Reading a binder against FlgN, one mutation at a time

The target is the bacterial protein FlgN, in the sequence shown here: MLPVTANRKNGKLDNLAEEILRERAVVLSRAGFAVSDILDSTTRLEKEIEKKLHLLKTLNGTDIDKLSQGENAICAEINVLIEKFNAACEKAQLKYYYLIVTREAMGLYKHEYVQEIYQIPQKKKKVQL
The starting binder, a minibinder of 63 residues, is: EEEEEEEEEEEEEKEELKKELRKISIILFNFLDLAELAGLEELAEELEEMMQEVRDFVEKYLN

Computed backbone of the complex, before any changes:
Amino acid sequence: MLPVTANRKNGKLDNLAEEILRERAVVLSRAGFAVSDILDSTTRLEKEIEKKLHLLKTLNGTDIDKLSQGENAICAEINVLIEKFNAACEKAQLKYYYLIVTREAMGLYKHEYVQEIYQIPQKKKKVQL
Amino acid sequence: EEEEEEEEEEEEEKEELKKELRKISIILFNFLDLAELAGLEELAEELEEMMQEVRDFVEKYLN
């Protein structure tokens, strides 16, 4: 391929290079949005879990014997939310791995900043009375 | 009563705006990464400046 002069700004190669850059940025952004959306769901689930834990603490302070079945129901609800939270953490890890593979396919091998942006929380243990 | 409801709406608006700005930051970061890989130094500098402006806005007005 012959070299091109300094005035090749609007050539077919410039437009193609720009389109490839844009298409790669779109692919990476979609992959990143997938991780970010799952992390947002983990945050929402975490807030829900904390609200129900607070409710459980309040019920224990009022009448433990009368509310034992109610406390078990709340614990069951919390544990369903923990299951969902842990599943979301696993899904986030898989989507993050896909993001890393996609980045490496494009020649991007330094992932320190990506690791800082996408911090996946630790899984939670179920609640027992 | 009415003041408490307005505060809650303001916090929801801030959180929504933070989410949208995070998406913009993701896009800018991906362009920066690709620009650096391609050796497009002037573009990379511009993208770094845009990312800093987003961070400054979030810190000053939303945090």
């Amino acid at each position: 391929m012959l070299p091109v002069t300094a005035n090749r700004k609007n050539g077919k190669l410039d437009n193609l290079a720009e389109e490839i850059l844009r298409e790669r940025a779109v692919v990476l952004s979609r992959a990143g949005f997938a991780v970010s959306d799952i992390l947002d769901s983990t945050t929402r689930l975490e807030k829900e879990i904390e609200k129900k834990l607070h409710l459980l603490k309040t019920l224990n302070g009022t009448d433990i014997d009368k509310l034992s079945q109610g406390e078990n129901a709340i614990c069951a609800e919390i544990n369903v939310l923990i299951e969902k939270f842990n599943a979301a953490c696993e899904k986030a890890q898989l989507k993050y791995y896909y993001l890393i593979v996609t980045r490496e396919a494009m020649g991007l091998y330094k992932h320190e900043y990506v690791q800082e942006i996408y911090q996946i929380p630790q899984k939670k243990k179920k609640v027992q009375l | 009563e009415e003041e408490e409801e307005e505060e809650e709406e303001e916090e929801e608006e801030k959180e929504e705006l933070k989410k949208e700005l995070r998406k913009i930051s993701i896009i800018l970061f991906n362009f920066l990464d690709l620009a650096e890989l391609a050796g497009l130094e002037e573009l990379a500098e511009e993208l770094e400046e845009m990312m800093q402006e987003v961070r400054d806005f979030v810190e000053k007005y939303l945090n």
Every structure and every verdict on binding in this talk comes from computer prediction; nothing was measured in a laboratory.

Our first variant carries R55L, on the binder's second helix. Try to guess the outcome each time a mutation is named. This one is predicted to bind worse than the parent sequence. Arg55 has no lasting contact with the target, and neither does Leu55, so the contacts explain little. One change appears elsewhere: the binder's Lys19 now sits close to the target's Arg44, and two positive charges repel, which may contribute. The parent sequence stays as it was.

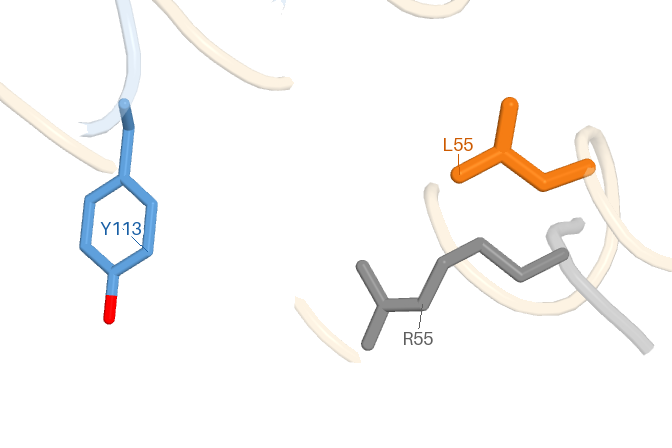
Close-up of R55L near the target's Tyr113, with the old side chain in gray, the new one in orange and the target's residues in blue. These views use one predicted model apiece and draw its polar contacts as dashes; a bond that most other predictions lack is treated as absent in the text.

Next is N30E, in the middle of the binder's first helix. It is predicted to destabilize the complex strongly. In the parent sequence, Asn30 touches the target's Leu28 and hydrogen-bonds to its Ser29. Glu30 still touches Leu28 and even gains a salt bridge with the target's Arg103, but the bond to Ser29 is gone. Probably a full negative charge is costly beside a greasy leucine, and the new salt bridge doesn't repay it. N30E is dropped.

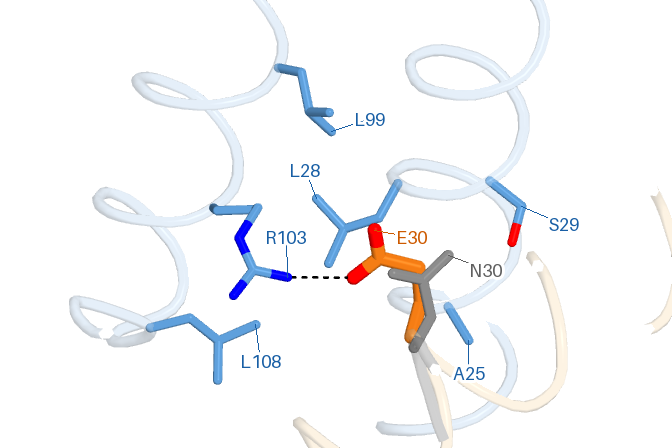
Close-up of N30E with the target's Ala25, Leu28, Ser29, Leu99, Arg103 and Leu108.

The third variant pairs L37Q, near the end of helix 1, with Q52E on helix 2. Together they are predicted to be harmless, leaving affinity about where it was. Leu37 rests against the target's Gly107 and Leu108, in a loop. Gln37 keeps Leu108 and adds a hydrogen bond to the backbone of Met106. Position 52 has no lasting contact before or after. A plausible reading is that the polar contact gained at 37 offsets the greasy contact lost. Neither mutation is carried forward.

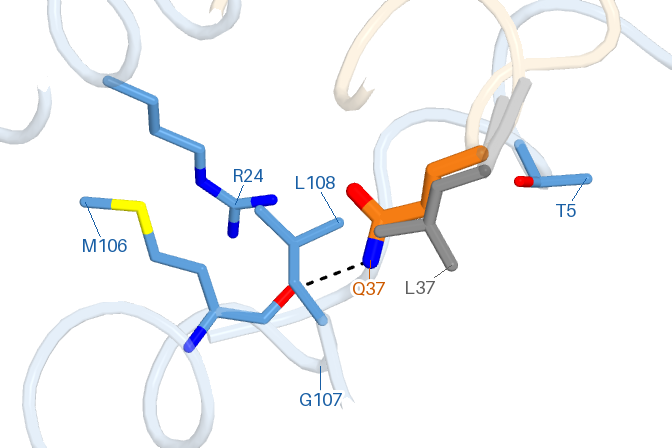
Close-up of L37Q with the target's Thr5, Arg24, Met106, Gly107 and Leu108.

Back to position 30, this time with N30A. Predicted affinity is higher. Ala30 gives up the hydrogen bond to the target's Ser29, keeps Leu28 and adds Ala25, while the binder's Ile26 picks up Gly32. A small, nonpolar side chain seems to suit this greasy surface better than a polar or charged one. N30A joins the parent sequence.

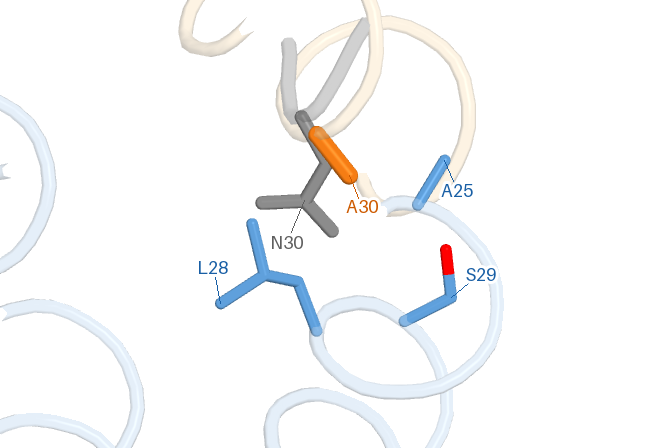
Close-up of N30A with the target's Ala25, Leu28 and Ser29.

The next variant has three mutations: E15D and D33Q on helix 1, and M51I on helix 2. The combination is predicted to be very harmful. Asp15 loses a marginal contact with the target's Lys47. Gln33 keeps Leu108 but exchanges the salt bridge with Arg103 for a hydrogen bond. Ile51 no longer reaches Tyr113, which Met51 did, and the binder's Phe29 loses Val114. The likeliest reason is the combined loss of contact around the target's Tyr113 and Val114, though we can't say which mutation matters most. All three are left behind.

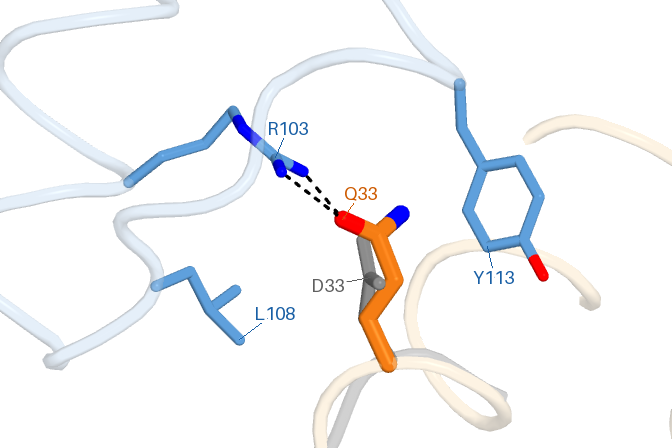
Close-up of D33Q with the target's Arg103, Leu108 and Tyr113.

Now F31D and L34Q on helix 1, with L43S on helix 2. This variant is predicted to bind far worse, and the model can no longer place it on the target with confidence. In the parent sequence, Phe31 lies against the target's Leu21, Arg22 and Ala25, and Leu34 covers Leu21, Arg24, Ala25 and Leu28. Leu43 only grazes Leu21. Putting charged or polar groups where greasy ones met a largely greasy patch probably removes much of what held the two together. The parent sequence is unchanged.

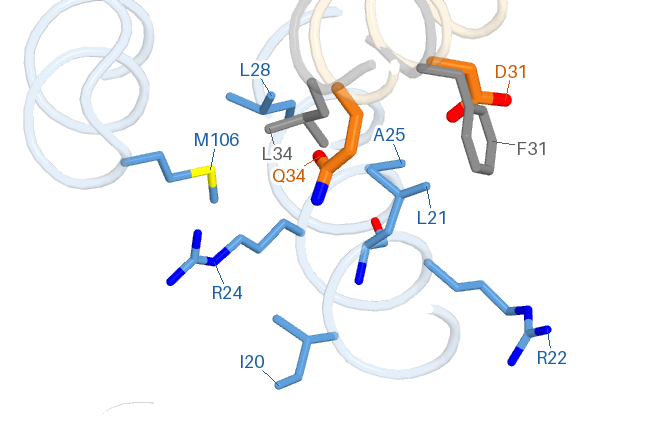
Close-up of L34Q and F31D, with the variant laid onto the earlier design's pose, beside the target's Ile20, Leu21, Arg22, Arg24, Ala25, Leu28 and Met106.

The same region comes up again with F31H, A38Y and L40Y, the last in the loop between the binder's helices. Predicted affinity is essentially unchanged. His31 still touches the target's Leu21 and Ala25. Tyr38 gains Leu21 and a hydrogen bond to Arg24, where Ala38 had only a slight contact with Ala6. Tyr40 trades Gly11 and Leu13 for Leu21. Gains and losses seem to balance, perhaps because these aromatic side chains can still cover Leu21. None is kept.

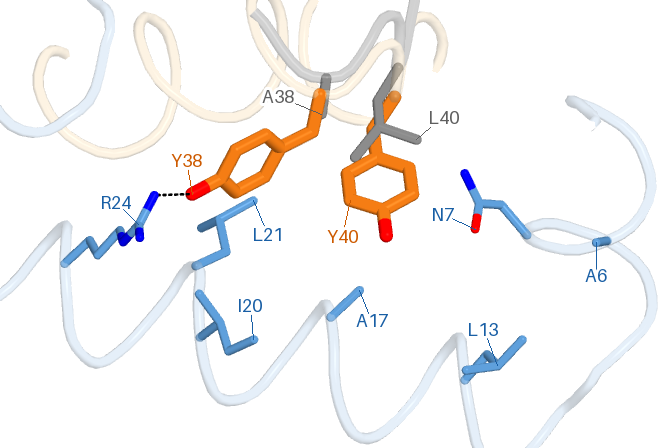
Close-up of L40Y and A38Y with the target's Ala6, Asn7, Leu13, Ala17, Ile20, Leu21 and Arg24.

Here is a single mutation, I26T, on helix 1. It is predicted to destabilize the complex severely, and the confident pose disappears. Ile26 nestles among the target's Ser29, Gly32, Phe33 and Tyr118. Threonine is smaller and more polar, so it probably fills this largely greasy site less well. With no other mutation present, the harm belongs to I26T, and Ile26 stays.

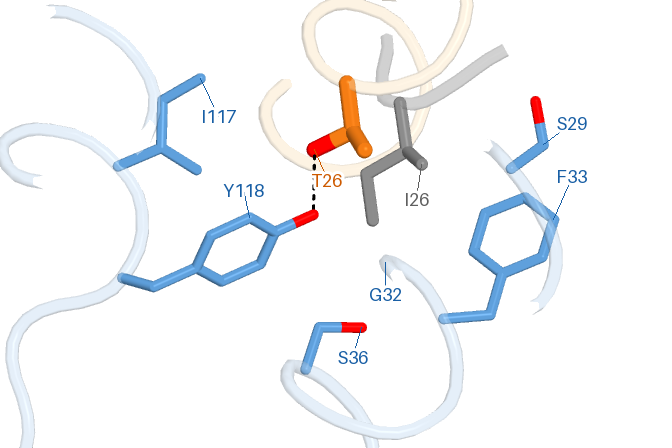
Close-up of I26T with the target's Ser29, Gly32, Phe33, Ser36, Ile117 and Tyr118.

Three more on helix 1: R22K, F29E and A38L. As a set, they are predicted to be very harmful, again without a reliable pose. Arg22 makes a salt bridge with the target's Asp40, Phe29 covers Tyr113 and Val114, and Ala38 barely meets Ala6. Lysine keeps the positive charge at 22, so the more obvious suspect is the negative charge placed against the greasy surface at 29. That remains a suspicion, since the three came together. The parent sequence keeps its original residues.

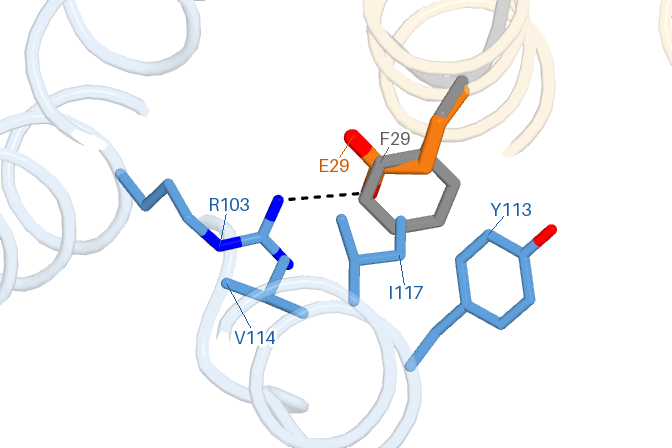
Close-up of F29E with the target's Arg103, Tyr113, Val114 and Ile117.

Next, G39H, in the loop joining the binder's helices. It is predicted to bind far worse. Neither Gly39 nor His39 has a lasting contact with the target, and the only listed loss is the binder's Leu40 leaving Leu13. The contacts don't account for so large an effect. Histidine is much bulkier than glycine, so it may disturb the loop itself. Glycine stays.

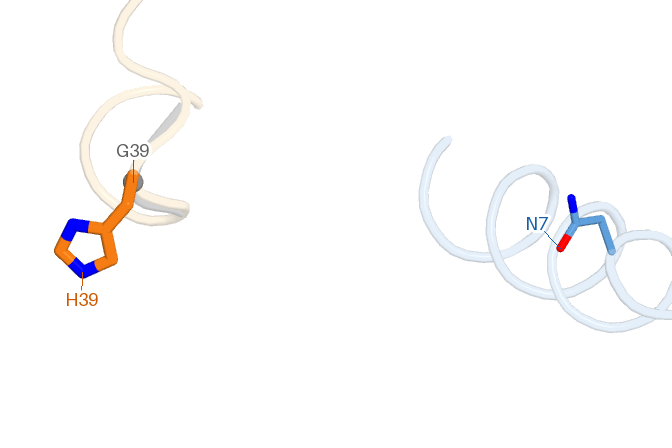
Close-up of G39H near the target's Asn7.

Now K19S and L34V on helix 1, with R55K on helix 2. The trio is predicted to stabilize the complex. Ser19 hydrogen-bonds to the target's Asp40, which Lys19 only touched. Val34 keeps Leu21 and Ala25 but gives up Arg24 and Leu28. Lys55 forms a salt bridge with Glu116, where Arg55 barely met Tyr113. The whole pose shifts, and Arg22 gains hydrogen bonds to Ser36. The opposite charges at 55 and 116 may help, but credit can't be divided among the three. All of them enter the parent sequence.

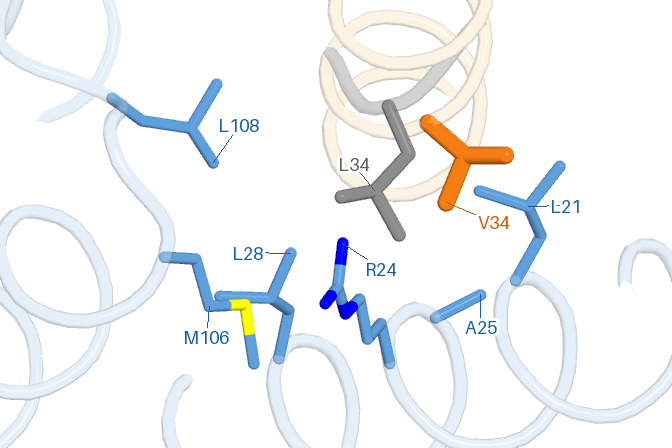
Close-up of L34V with the target's Leu21, Arg24, Ala25, Leu28, Met106 and Leu108.

On that new background come E11D, R22F and I27L, all on helix 1. The variant is predicted to be very harmful. Arg22 had hydrogen bonds to the target's Ser36 and a salt bridge with Asp40. Phe22 loses them all, keeping only contact with Ser36 and Ile117 and adding Tyr118. Leu27 meets Phe33 more weakly than Ile27 did, and Asp11 loses a faint contact with Lys47. An uncharged ring can't pair with Asp40, which is probably part of the cost. The parent sequence stands.

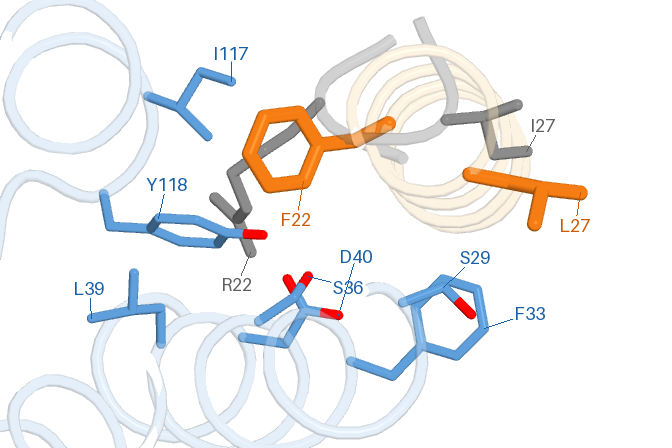
Close-up of R22F and I27L with the target's Ser29, Phe33, Ser36, Leu39, Asp40, Ile117 and Tyr118.

Then S19R, E20A and A30S, also on helix 1. Predicted affinity is lower. Arg19 touches the target's Asp40 but loses the hydrogen bond Ser19 made. Position 20 has no lasting contact either way. Ser30 actually gains contacts, with Leu28 and Ser29, including hydrogen bonds to Ser29. Elsewhere, Glu8 loses its salt bridge with Lys51, and Glu15 loses Thr43. Those lost contacts may outweigh the gains, but the mutations can't be separated. All three are set aside.

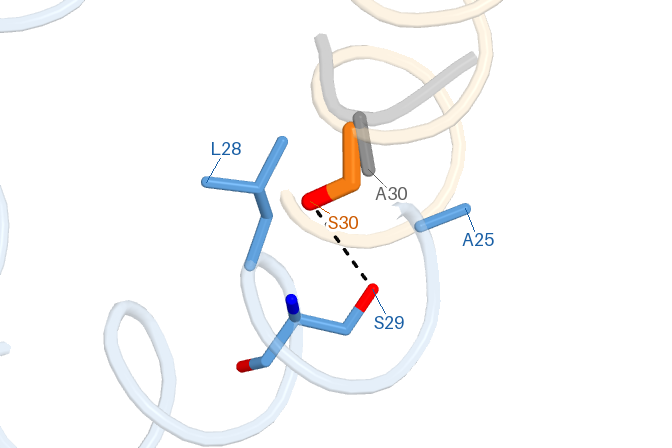
Close-up of A30S with the target's Ala25, Leu28 and Ser29.

E15S on helix 1 and E48R on helix 2 come next. They are predicted to be harmless as a pair. Glu15 rests on the target's Thr43, while Ser15 hydrogen-bonds to Lys47 instead. Glu48 hydrogen-bonds to Tyr113, and Arg48 barely meets it. One polar contact arrives as another goes, which may be why little changes. The parent sequence keeps both glutamates.

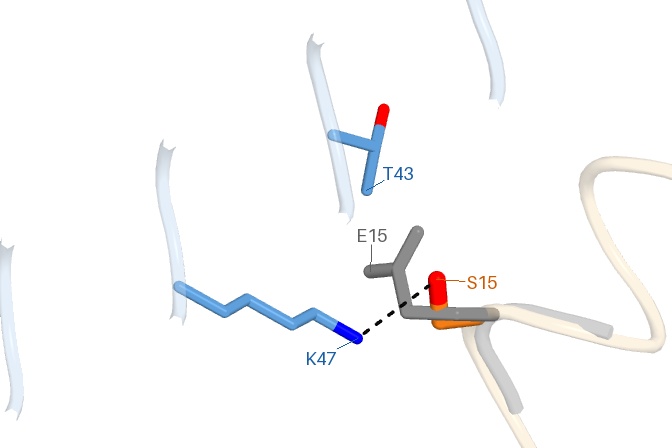
Close-up of E15S with the target's Thr43 and Lys47.

Now D33S, alone on helix 1. Its predicted effect is neutral. Asp33 makes a salt bridge with the target's Arg103 and touches Leu28 and Leu108. Ser33 loses the charge pairing and Leu28, but hydrogen-bonds to Arg103 and keeps Leu108. That remaining polar link may be enough here. Asp33 is retained.

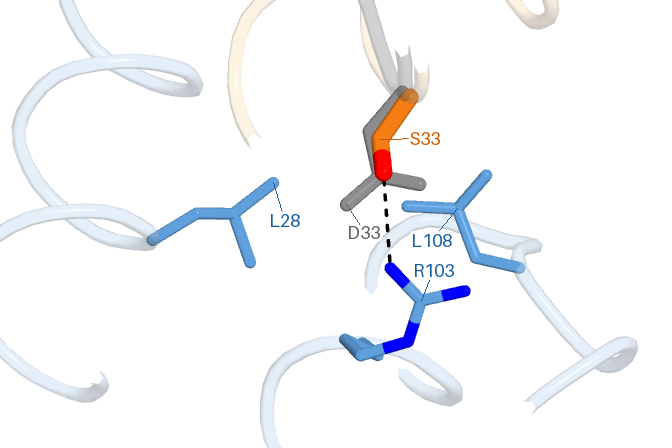
Close-up of D33S with the target's Leu28, Arg103 and Leu108.

F29L and L37Q follow, both on helix 1. Together they are predicted to bind better. Leu29 lets go of the target's Arg103 but holds Tyr113, Val114 and Ile117. Gln37 keeps Leu108 and gains hydrogen bonds to Arg24 and to the backbone of Met106. Leucine is still greasy, so it probably suits its neighbors, while glutamine adds polar contacts. L37Q looked neutral earlier alongside Q52E, so its own share is unclear. Both mutations are carried forward.

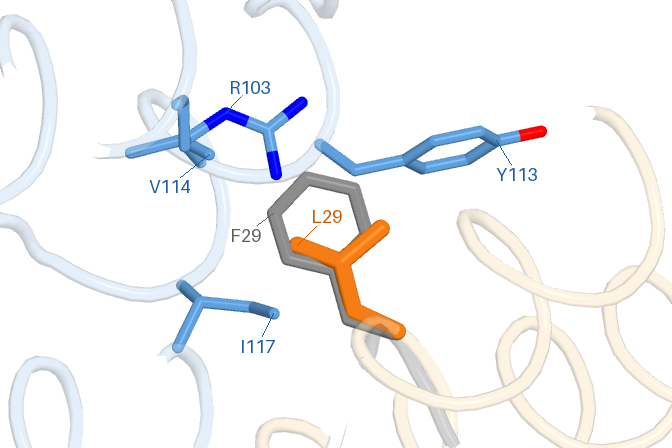
Close-up of F29L with the target's Arg103, Tyr113, Val114 and Ile117.

The next variant joins A30Y and D33L on helix 1 with E48D on helix 2. It is predicted to destabilize the complex greatly, with no trustworthy pose. Ala30 touches the target's Ala25, Asp33 pairs with Arg103 and meets Leu108, and Glu48 hydrogen-bonds to Tyr113. Tyrosine is far larger than alanine and may not fit at 30, while leucine can't pair with Arg103. Which one does the damage is unresolved. None is adopted.

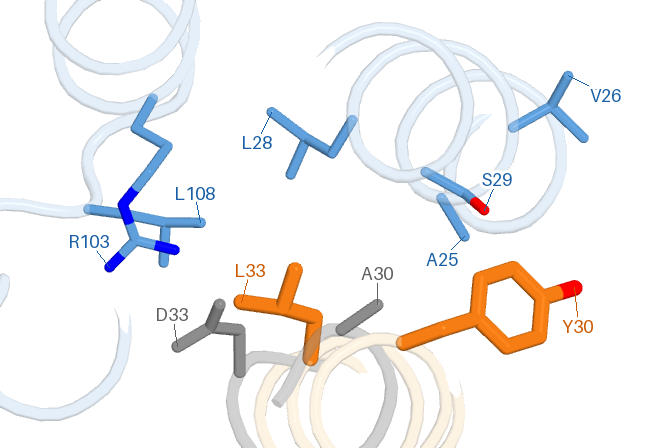
Close-up of D33L and A30Y with the target's Ala25, Val26, Leu28, Ser29, Arg103 and Leu108.

That leaves the parent sequence with N30A, K19S, L34V, R55K, F29L and L37Q as the best design overall, predicted to bind far better than the start: EEEEEEEEEEEEEKEELKSELRKISIILLAFLDVAEQAGLEELAEELEEMMQEVKDFVEKYLN

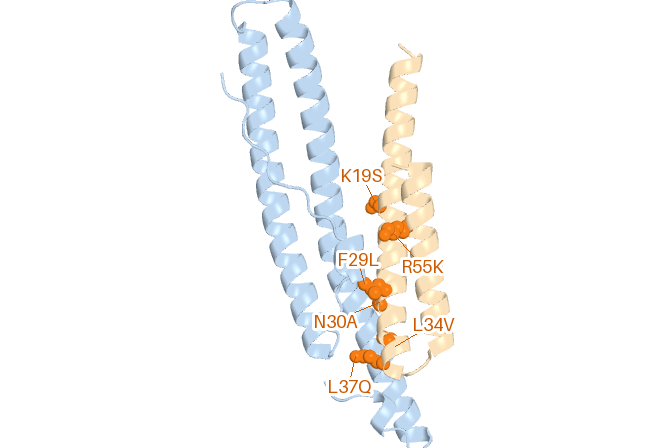
The whole final complex, with the target in pale blue, the binder in pale orange and the side chains that differ from the start as orange spheres.

So what does FlgN want from a binder? The predictions favor a first helix with a greasy face. Position 26 is the clearest case: keep isoleucine against Ser29, Gly32, Phe33 and Tyr118, because threonine alone is predicted to be very harmful. Position 30 wants something small and nonpolar. Alanine helps by itself and glutamate hurts by itself, while serine and tyrosine appear only in losing combinations. At 29 and 34, leucine and valine sit in the best design, and the variants with glutamate at 29 or glutamine at 34 fare badly, though always with other mutations present.

Around that face, polar groups should answer the target's own. Arg22 meets Ser36 and Asp40, and both variants that replace it do much worse, in company. Ser19 also reaches Asp40, Gln37 reaches Arg24 and Met106, and Lys55 pairs with Glu116; each arrived in a winning combination, so its own contribution is uncertain. At 33, aspartate pairs with Arg103, but serine does about as well. Finally, leave Gly39 alone in the loop, even though its contacts don't tell us why. Above all, avoid placing a charge on the greasy face: a new salt bridge did not rescue glutamate at 30.